Target, a PIN domain-containing protein: MIIVDTGFWVALFNNKDQYHLIAQQTLAQYSSQPLITTWCVLTESCHLLLQRSPNLYTGVEKQIKLMNVFERHPQKFLLFHLENTHLERIQDLMKQYQSLPMDLADASLVILAEELGNGLILSIDNRDFNTYRWKNKKPFINLFSNF

Starting minibinder, 93 residues: SEKKMELIMRSLAKGVVQNIAQFRLAQGQDDGLDDAKTAEMEEILLKITQEFGGEEAKIRAKIVEHGLPVNDEEVEIVVNDIVAFYEQQERLN

Here is the predicted structure of the unmutated complex.
């Protein structure tokens, strides 16, 4: 099971993204693996698909296509819910990583890694996930290769 | 385009070879792969993927026809990965 960051979703669903082909290739390489993300990341991804599209119709279409993969294929494309019981850990993480800073979307992926017991991630911008640790010490392993 | 899809299918082929290598190592064996053998397997897997035609049984026949150097358990890795790839492509398009 592979965790997916905002930039990777945007690259997959925006055909004008400079990483679009590389994201498709990466997805094909890991075709046997279920993908999982958080509602925080989905919300951010939909916002960016709207913002970066040449017109409103195109932006709406792209975010609907993204949501449709989670609806139509829930065994392959999974969504994780944050619970109220996660909020204390999220606050601690945001204080620990305040210099980056860590936003809620990034914190939600650290929580997800801790709940899964797995740090495999697809992220376009490796700098932040190279720094973050889950369960205080465990590194993320970014499977995205930027050529 | 046809060239773009070929690049995507080559990435699938790399992923399949990696999964076979990991399976062999998990069995306590050498992965049996150098650069030349890896490239040979990737080209065979590319051809099998292009010839899949939506029928799982054809994948198994093409593995034998093209002489992919895999055992019965590794055949299942190949079948599962190619089927999963086509399911992904269908969902993304």
């Amino acid at each position: 099971m592979i965790i997916v960051d905002t930039g990777f979703w945007v690259a997959l669903f925006n055909n004008k993204d400079q990483y679009h082909l590389i994201a498709q290739q990466t997805l094909a390489q890991y075709s046997s693996q279920p993908l999982i993300t958080t509602w925080c990341v989905l919300t951010e991804s939909c916002h960016l698909l709207l913002q970066r599209s040449p017109n409103l119709y195109t932006g709406v279409e792209k975010q609907i296509k993204l949501m449709n993969v989670f609806e139509r294929h829930p065994q392959k494309f999974l969504l994780f819910h944050l619970e109220n019981t996660h909020l204390e850990r999220i606050q601690d993480l945001m204080k620990q990583y305040q210099s980056l800073p860590m936003d809620l979307a990034d914190a939600s992926l650290v929580i997800l890694a801790e709940e899964l017991g797995n740090g495999l991630i697809l992220s376009i911008d490796n700098r932040d996930f190279n720094t973050y640790r889950w369960k205080n010490k465990k590194p993320f392993i970014n499977l995205f290769s930027n050529f | 385009s046809e060239k773009k899809m070929e690049l995507i299918m080559r990435s699938l082929a790399k992923g399949v070879v990696q999964n076979i290598a990991q399976f062999r190592l998990a069995q306590g064996q050498d992965d049996g792969l150098d650069d030349a053998k890896t490239a040979e397997m990737e080209e065979i897997l590319l051809k099998i993927t292009q010839e899949f035609g939506g029928e799982e049984a054809k994948i198994r026949a093409k593995i034998v026809e093209h002489g992919l150097p895999v055992n019965d358990e590794e055949v299942e890795i190949v079948v599962n990965d190619i089927v999963a790839f086509y399911e992904q492509q269908e969902r993304l398009n």

The site centred on a target helix running from His20 to Tyr30 and the loop after it, with the target's Phe13, His73 and Lys76 alongside. Binder helix 1 lay against that helix through Ile8, Ser11, Leu12 and Gln18. Binder helix 4 covered the adjoining surface through Asp81, Ala84, Phe85, Gln88, Arg91 and Leu92. None of these binders was made or assayed; all structures and binding effects are predictions.

## Mutant 1: K4L

With K4L, the predicted association with the target deteriorated sharply. Binder Lys4, near the beginning of helix 1, had only grazed target Leu21, yet the leucine version could not be placed reliably on the target. So faint a contact does not explain so large a loss. The starting design remained the running best.

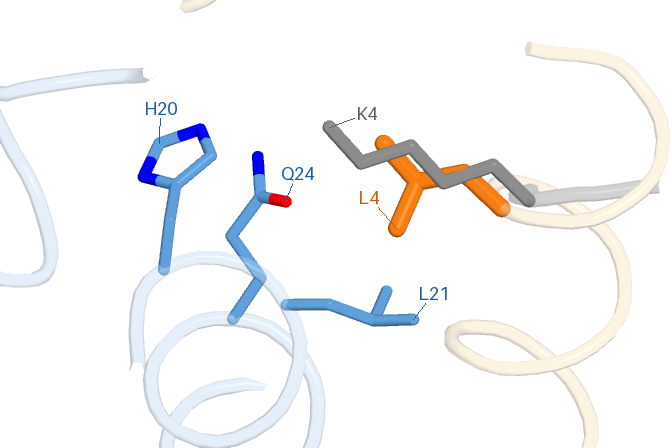
K4L overlaid on the earlier pose near target His20, Leu21 and Gln24, with the old side chain gray, the new one orange and target residues blue. In every panel, a dashed line is a polar contact in that particular model; the description keeps to bonds found in a majority of the models.

## Mutant 2: S11G

With S11G adopted, the target was predicted to be held more tightly. Binder Ser11 had packed and hydrogen-bonded against target Gln25, whereas glycine only brushed Gln25, Ala28 and Gln29. The gains came nearby: binder Lys4 hydrogen-bonded to target His20, and binder Leu7 made a backbone hydrogen bond to target Gln25 and replaced binder Ile8 against target Leu21. Removing the side chain probably let the helices settle closer. S11G was carried forward.

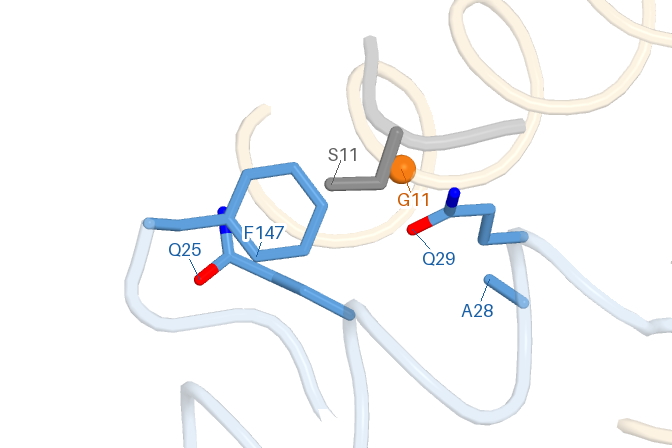
S11G beside target Gln25, Ala28, Gln29 and Phe147.

## Mutant 3: L12P

The L12P mutant was expected to bind far more weakly than the running best. Binder Leu12 had lightly touched target Ala28 and Gln29, and with proline no dependable binding arrangement emerged. Proline lacks the amide hydrogen that a helix needs, so it likely distorted helix 1 where it crossed the target.

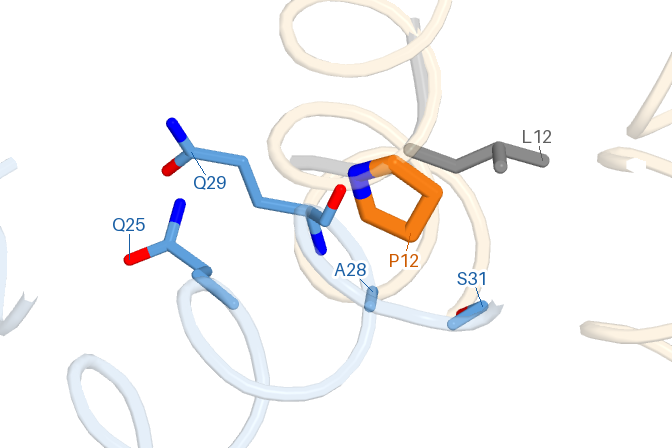
L12P overlaid on the earlier pose, with target Gln25, Ala28, Gln29 and Ser31.

## Mutant 4: A84Y

A84Y was one to drop, with much worse predicted binding. Binder Ala84, on helix 4, had sat just within reach of target Ser31 and Ser32, and tyrosine left the docking uncertain. There was probably no room for an aromatic ring so close to that loop.

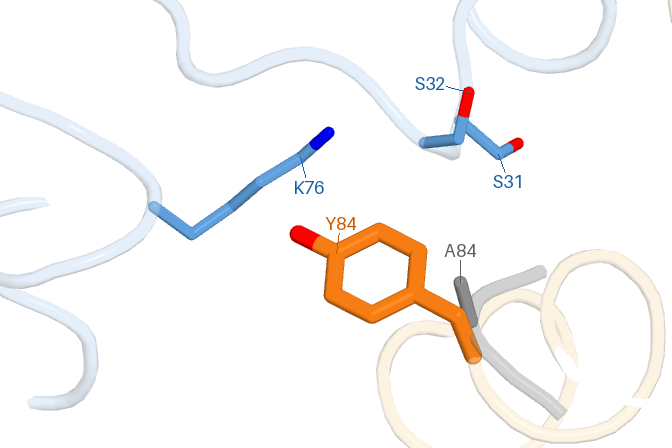
A84Y overlaid on the earlier pose, with target Ser31, Ser32 and Lys76.

## Mutant 5: F85Y

The F85Y mutant was computed to bind far less avidly than the running best. Binder Phe85 had rested on target Ala28, and adding just a hydroxyl left no convincing complex. That group may have been crowded, or buried without a hydrogen-bonding partner.

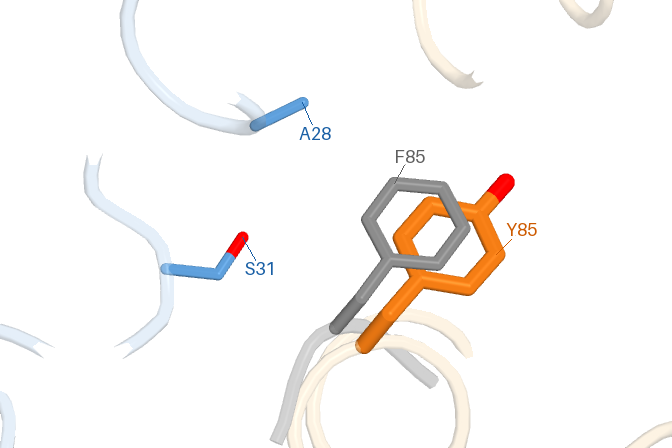
F85Y overlaid on the earlier pose, with target Ala28 and Ser31.

## Mutant 6: K4E+L7E+Q88M

With K4E+L7E+Q88M, the modelled association weakened. Binder Glu4 touched target Leu21 but lacked the lysine's hydrogen bonds to His20 and Gln24, while binder Glu7 kept the backbone bond to target Gln25 and lost the packing on Leu21. Binder Gln88 had hydrogen-bonded to the target's Leu27 backbone, Ser31 and Lys76; methionine offered only nonpolar contact with Leu27 and Phe77. Any of these exchanges could have been responsible, and none was kept.

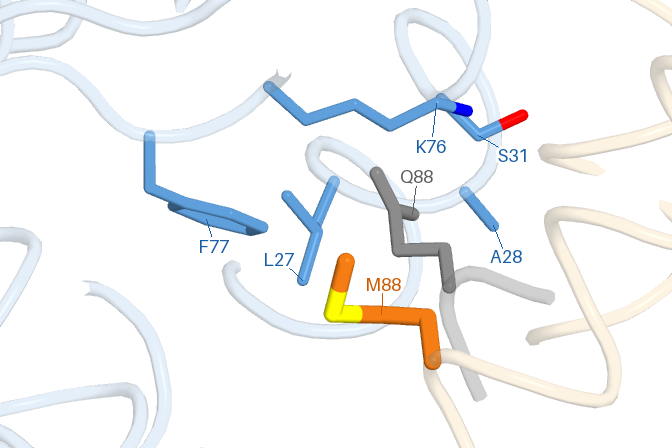
Q88M among target Leu27, Ala28, Ser31, Lys76 and Phe77.

## Mutant 7: K4F+I8N+K14F

The K4F+I8N+K14F mutant was predicted to show much weaker binding than the running best. Binder Lys4 had hydrogen-bonded to target His20 and Gln24, binder Ile8 had leaned on target Gln24, and binder Lys14 on target Gln29. With both lysines made aromatic and the isoleucine polar, the binder had no well-defined position. The individual effects could not be separated.

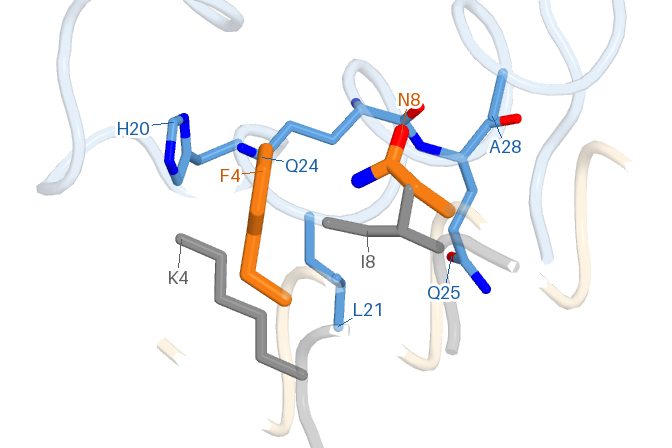
K4F and I8N overlaid on the earlier pose, with target His20, Leu21, Gln24, Gln25 and Ala28.

## Mutant 8: Q22E+Q27N+R91I

Q22E+Q27N+R91I was a keeper, predicted to bind far better. Binder positions 22 and 27 made no lasting target contact before or after. Binder Arg91 had hydrogen-bonded to target His73 and lain against His73, Lys76 and Phe77; isoleucine packed against Val69, His73 and Phe77 instead. Binder Ala84 also settled onto target Ser32, while binder Gln88 lost its bond to target Lys76.

A compact hydrophobe plausibly suited this largely nonpolar patch better than a positive charge beside a lysine, although R91I was never tried alone. All three mutations were carried forward.

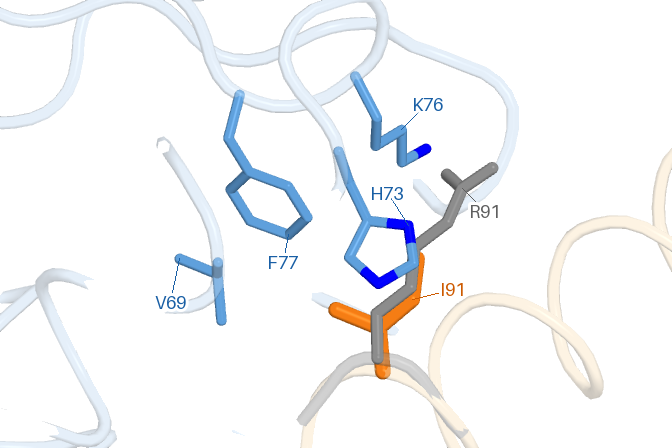
R91I beside target Val69, His73, Lys76 and Phe77.

## Mutant 9: I8H

The I8H mutant was expected to bind much less avidly than the running best. Binder Ile8 had packed against target Gln24, and histidine gave no trustworthy placement. A polar ring was probably a poor substitute for an aliphatic side chain between the helices.

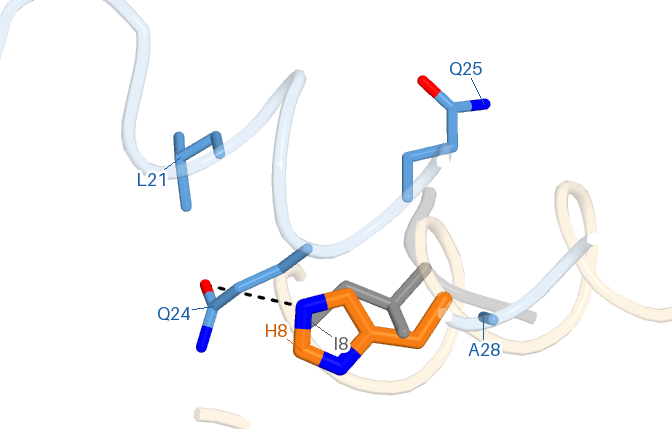
I8H near target Leu21, Gln24, Gln25 and Ala28.

## Mutant 10: G15S

With G15S, the computed association fell off steeply. Binder Gly15, a turn beyond Gly11, had just skimmed target Gln29, and serine left the complex poorly defined. The two glycines likely formed a flat face for the target helix, where even a small side chain got in the way.

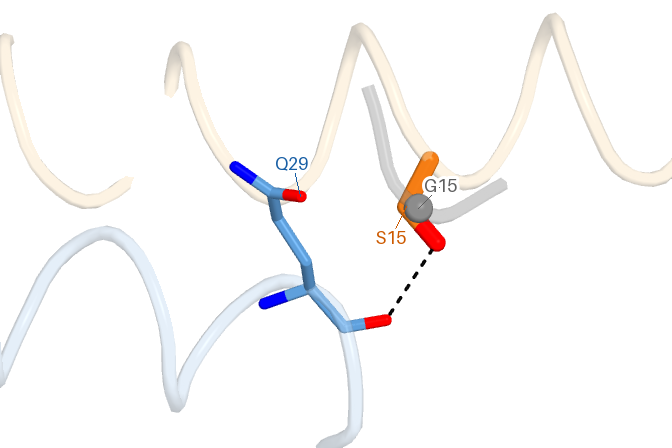
G15S opposite target Gln29.

## Mutant 11: K4S+A84T+L92E

Had K4S+A84T+L92E been adopted, the predicted hold on the target would have been far weaker. The binder's Lys4, Ala84 and Leu92 had packed against target Leu21, Ser32 and Leu27 respectively, and the mutant did not dock with any certainty. A carboxylate beside leucine and a branched side chain against the loop were both plausible liabilities, as was shortening the lysine.

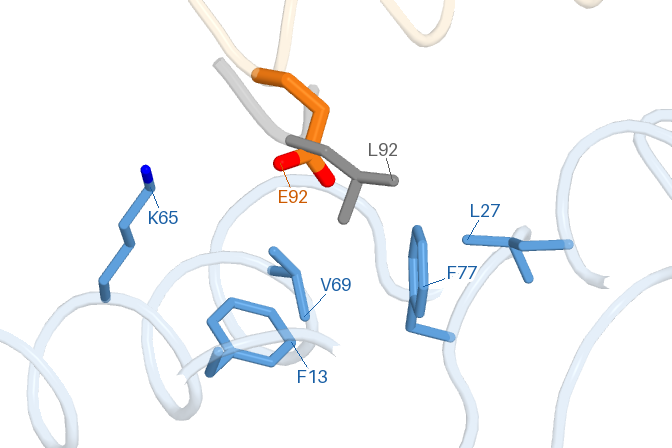
L92E overlaid on the earlier pose, with target Phe13, Leu27, Lys65, Val69 and Phe77.

## Mutant 12: L92G

The L92G mutant showed far weaker predicted binding than the running best. Binder Leu92 had covered target Leu27, whereas glycine only grazed Gln24, and binder Ala84 came away from target Ser32. The leucine apparently anchored the end of helix 4, and glycine may also have let that end fray.

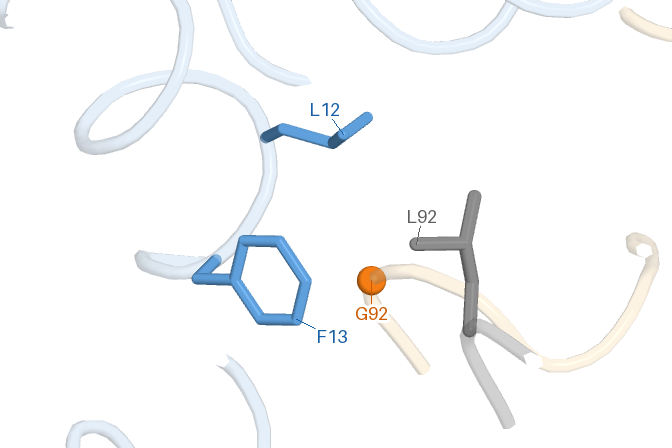
L92G, with the old binder overlaid on the new pose, near the target's Leu12 and Phe13.

## Mutant 13: G11V

G11V was discarded, its modelled binding much worse. Valine packed against target Gln25 and Gln29, and the binder gained contacts with target Leu21 through Ile8 and with target Ser31 through Asp81 and Ala84. However, binder Leu7 lost both target Leu21 and its backbone bond to Gln25, and binder Lys14 left target Gln29. The valine probably acted as a wedge, at a cost the new contacts did not repay.

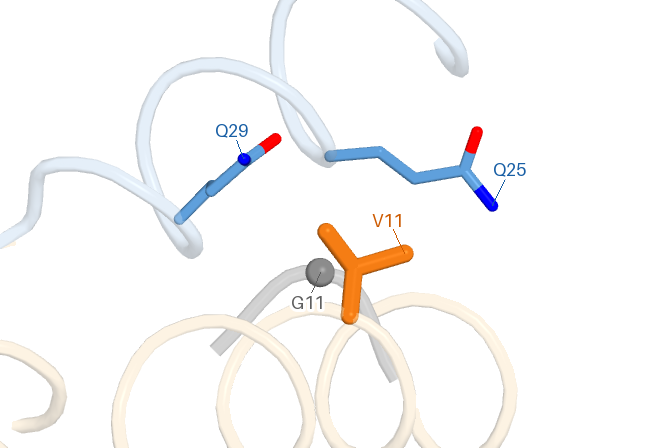
G11V against target Gln25 and Gln29.

## Mutant 14: L12M

The L12M mutant was predicted to bind about as well as the running best. Methionine rested on target Ala28 just as binder Leu12 did, suggesting that another helix-friendly hydrophobe of similar size could do the job. With no clear gain, leucine stayed.

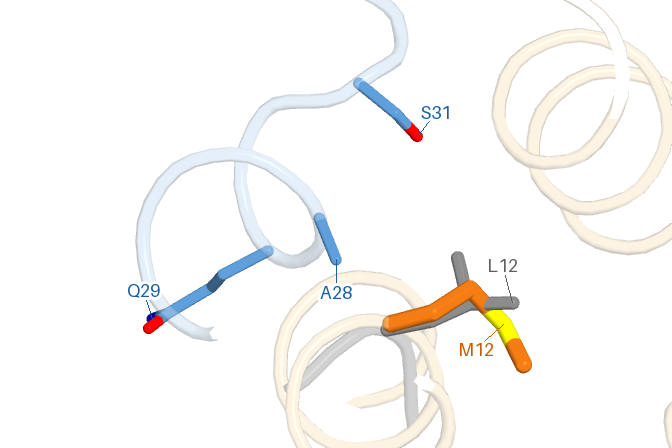
L12M near target Ala28, Gln29 and Ser31.

## Mutant 15: L25E

With L25E, the predicted association held roughly steady. Binder position 25 lay farther along helix 1, where neither leucine nor glutamate engaged the target consistently, which probably explains the indifference to charge. The mutation was not retained.

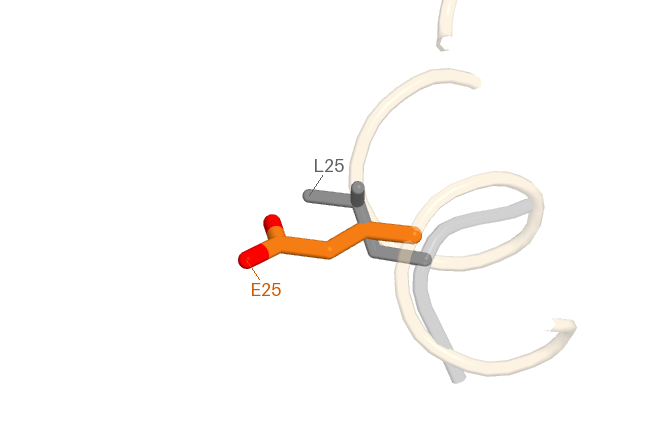
L25E, with no target residue close enough to draw.

## Mutant 16: G11N

With G11N in place, the target was expected to be held far more weakly. Asparagine packed against target Gln25 and hydrogen-bonded to its backbone, but the binder shifted. As with valine, binder Leu7 lost target Leu21 and Gln25, and binder Lys14 lost target Gln29. Serine, valine and asparagine all fell short of glycine, suggesting that close approach mattered more here than a side-chain contact.

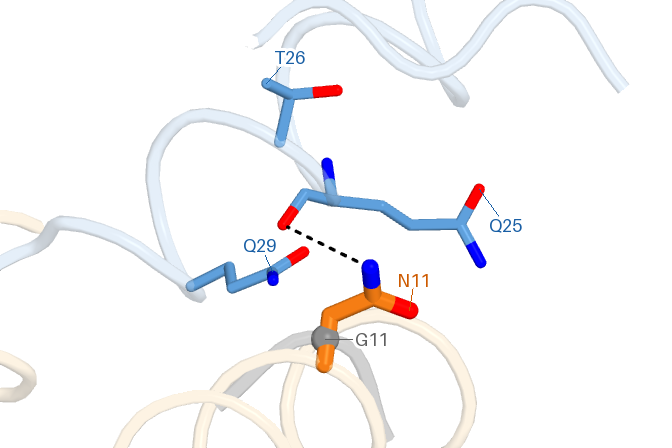
G11N beside target Gln25, Thr26 and Gln29.

## Mutant 17: N80R

The N80R mutant was predicted to bind more strongly than the running best. Binder Asn80 had made no persistent target contact, but the longer arginine reached target Ser32. Binder Asp81 gained a backbone hydrogen bond to target Ser31 and a hydrogen bond to Ser32, and binder Ala84 added packing against target Ser31. The arginine seemed to help seat helix 4 on the loop, with no salt bridge evident. N80R was carried forward.

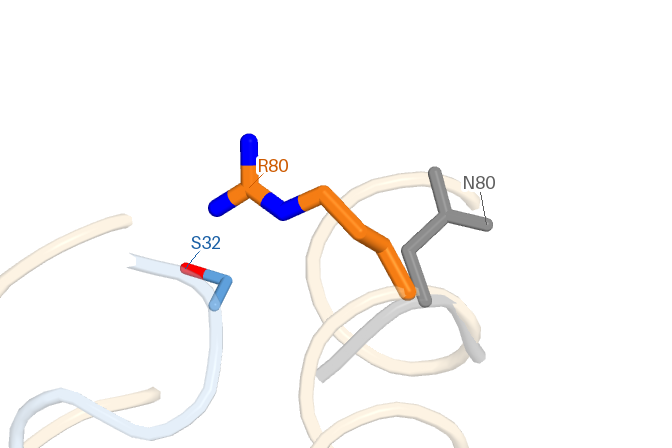
N80R beside target Ser32.

## Mutant 18: F85N

F85N was dropped, with worse computed binding. Asparagine packed and hydrogen-bonded against target Ser31 but gave up the ring's contact with Ala28. Binder Gln88 regained its bond to target Lys76, while the binder's Lys14, Asp81 backbone and Leu92 lost target Phe147, Ser31 and Leu27 respectively. Together with F85Y, this suggested that the position preferred a wholly nonpolar side chain.

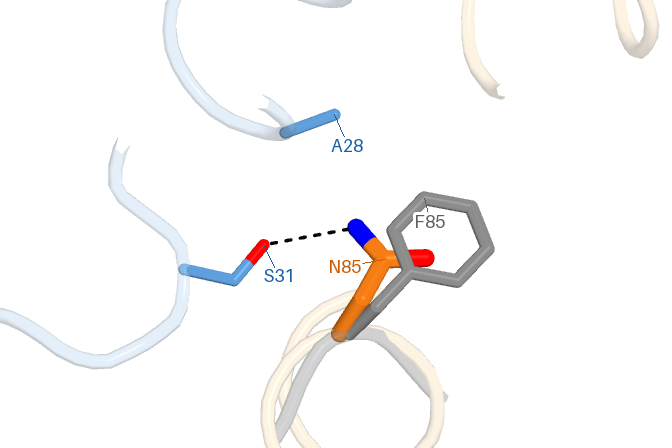
F85N near target Ala28 and Ser31.

## The best design

The best design carried S11G+Q22E+Q27N+N80R+R91I. It was predicted to bind far better than the start, and its interface was modelled with confidence.

Final sequence: SEKKMELIMRGLAKGVVQNIAEFRLANGQDDGLDDAKTAEMEEILLKITQEFGGEEAKIRAKIVEHGLPVNDEEVEIVVRDIVAFYEQQEILN

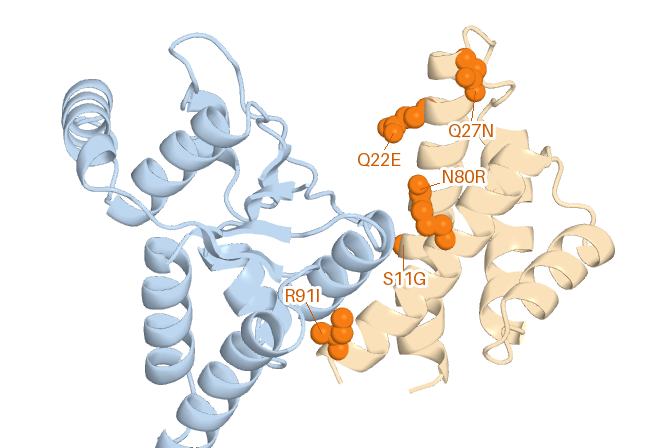
The final complex, with the target pale blue, the binder pale orange and side chains that differ from the start as orange spheres.

## What this target wants

On binder helix 1, the predictions favored a flat face against target Gln25, Ala28 and Gln29, made by glycines at 11 and 15. Around it they favored aliphatic side chains: binder Leu7 and Ile8 over target Leu21 and Gln24, and leucine or methionine at 12 over target Ala28. Binder Lys14 and Gln18 met target Gln29. Every mutant replacing binder Lys4 fared worse, though only leucine was tried alone.

On binder helix 4, they favored arginine at 80, Asp81 and a small alanine at 84 against the target's Ser31 and Ser32, with phenylalanine at 85 over target Ala28. Binder Gln88 supplied a hydrogen bond to the target's Leu27 backbone. The helix did best with a hydrophobic end: Leu92 against target Phe13 and Leu27, and probably Ile91 against target Val69, His73 and Phe77.

The predictions disfavored side chains at binder positions 11 and 15, proline at 12, bulk at 84, polar groups at 8 and 85, and removal of Leu92. A new hydrogen bond did not pay when the surrounding packing was lost with it.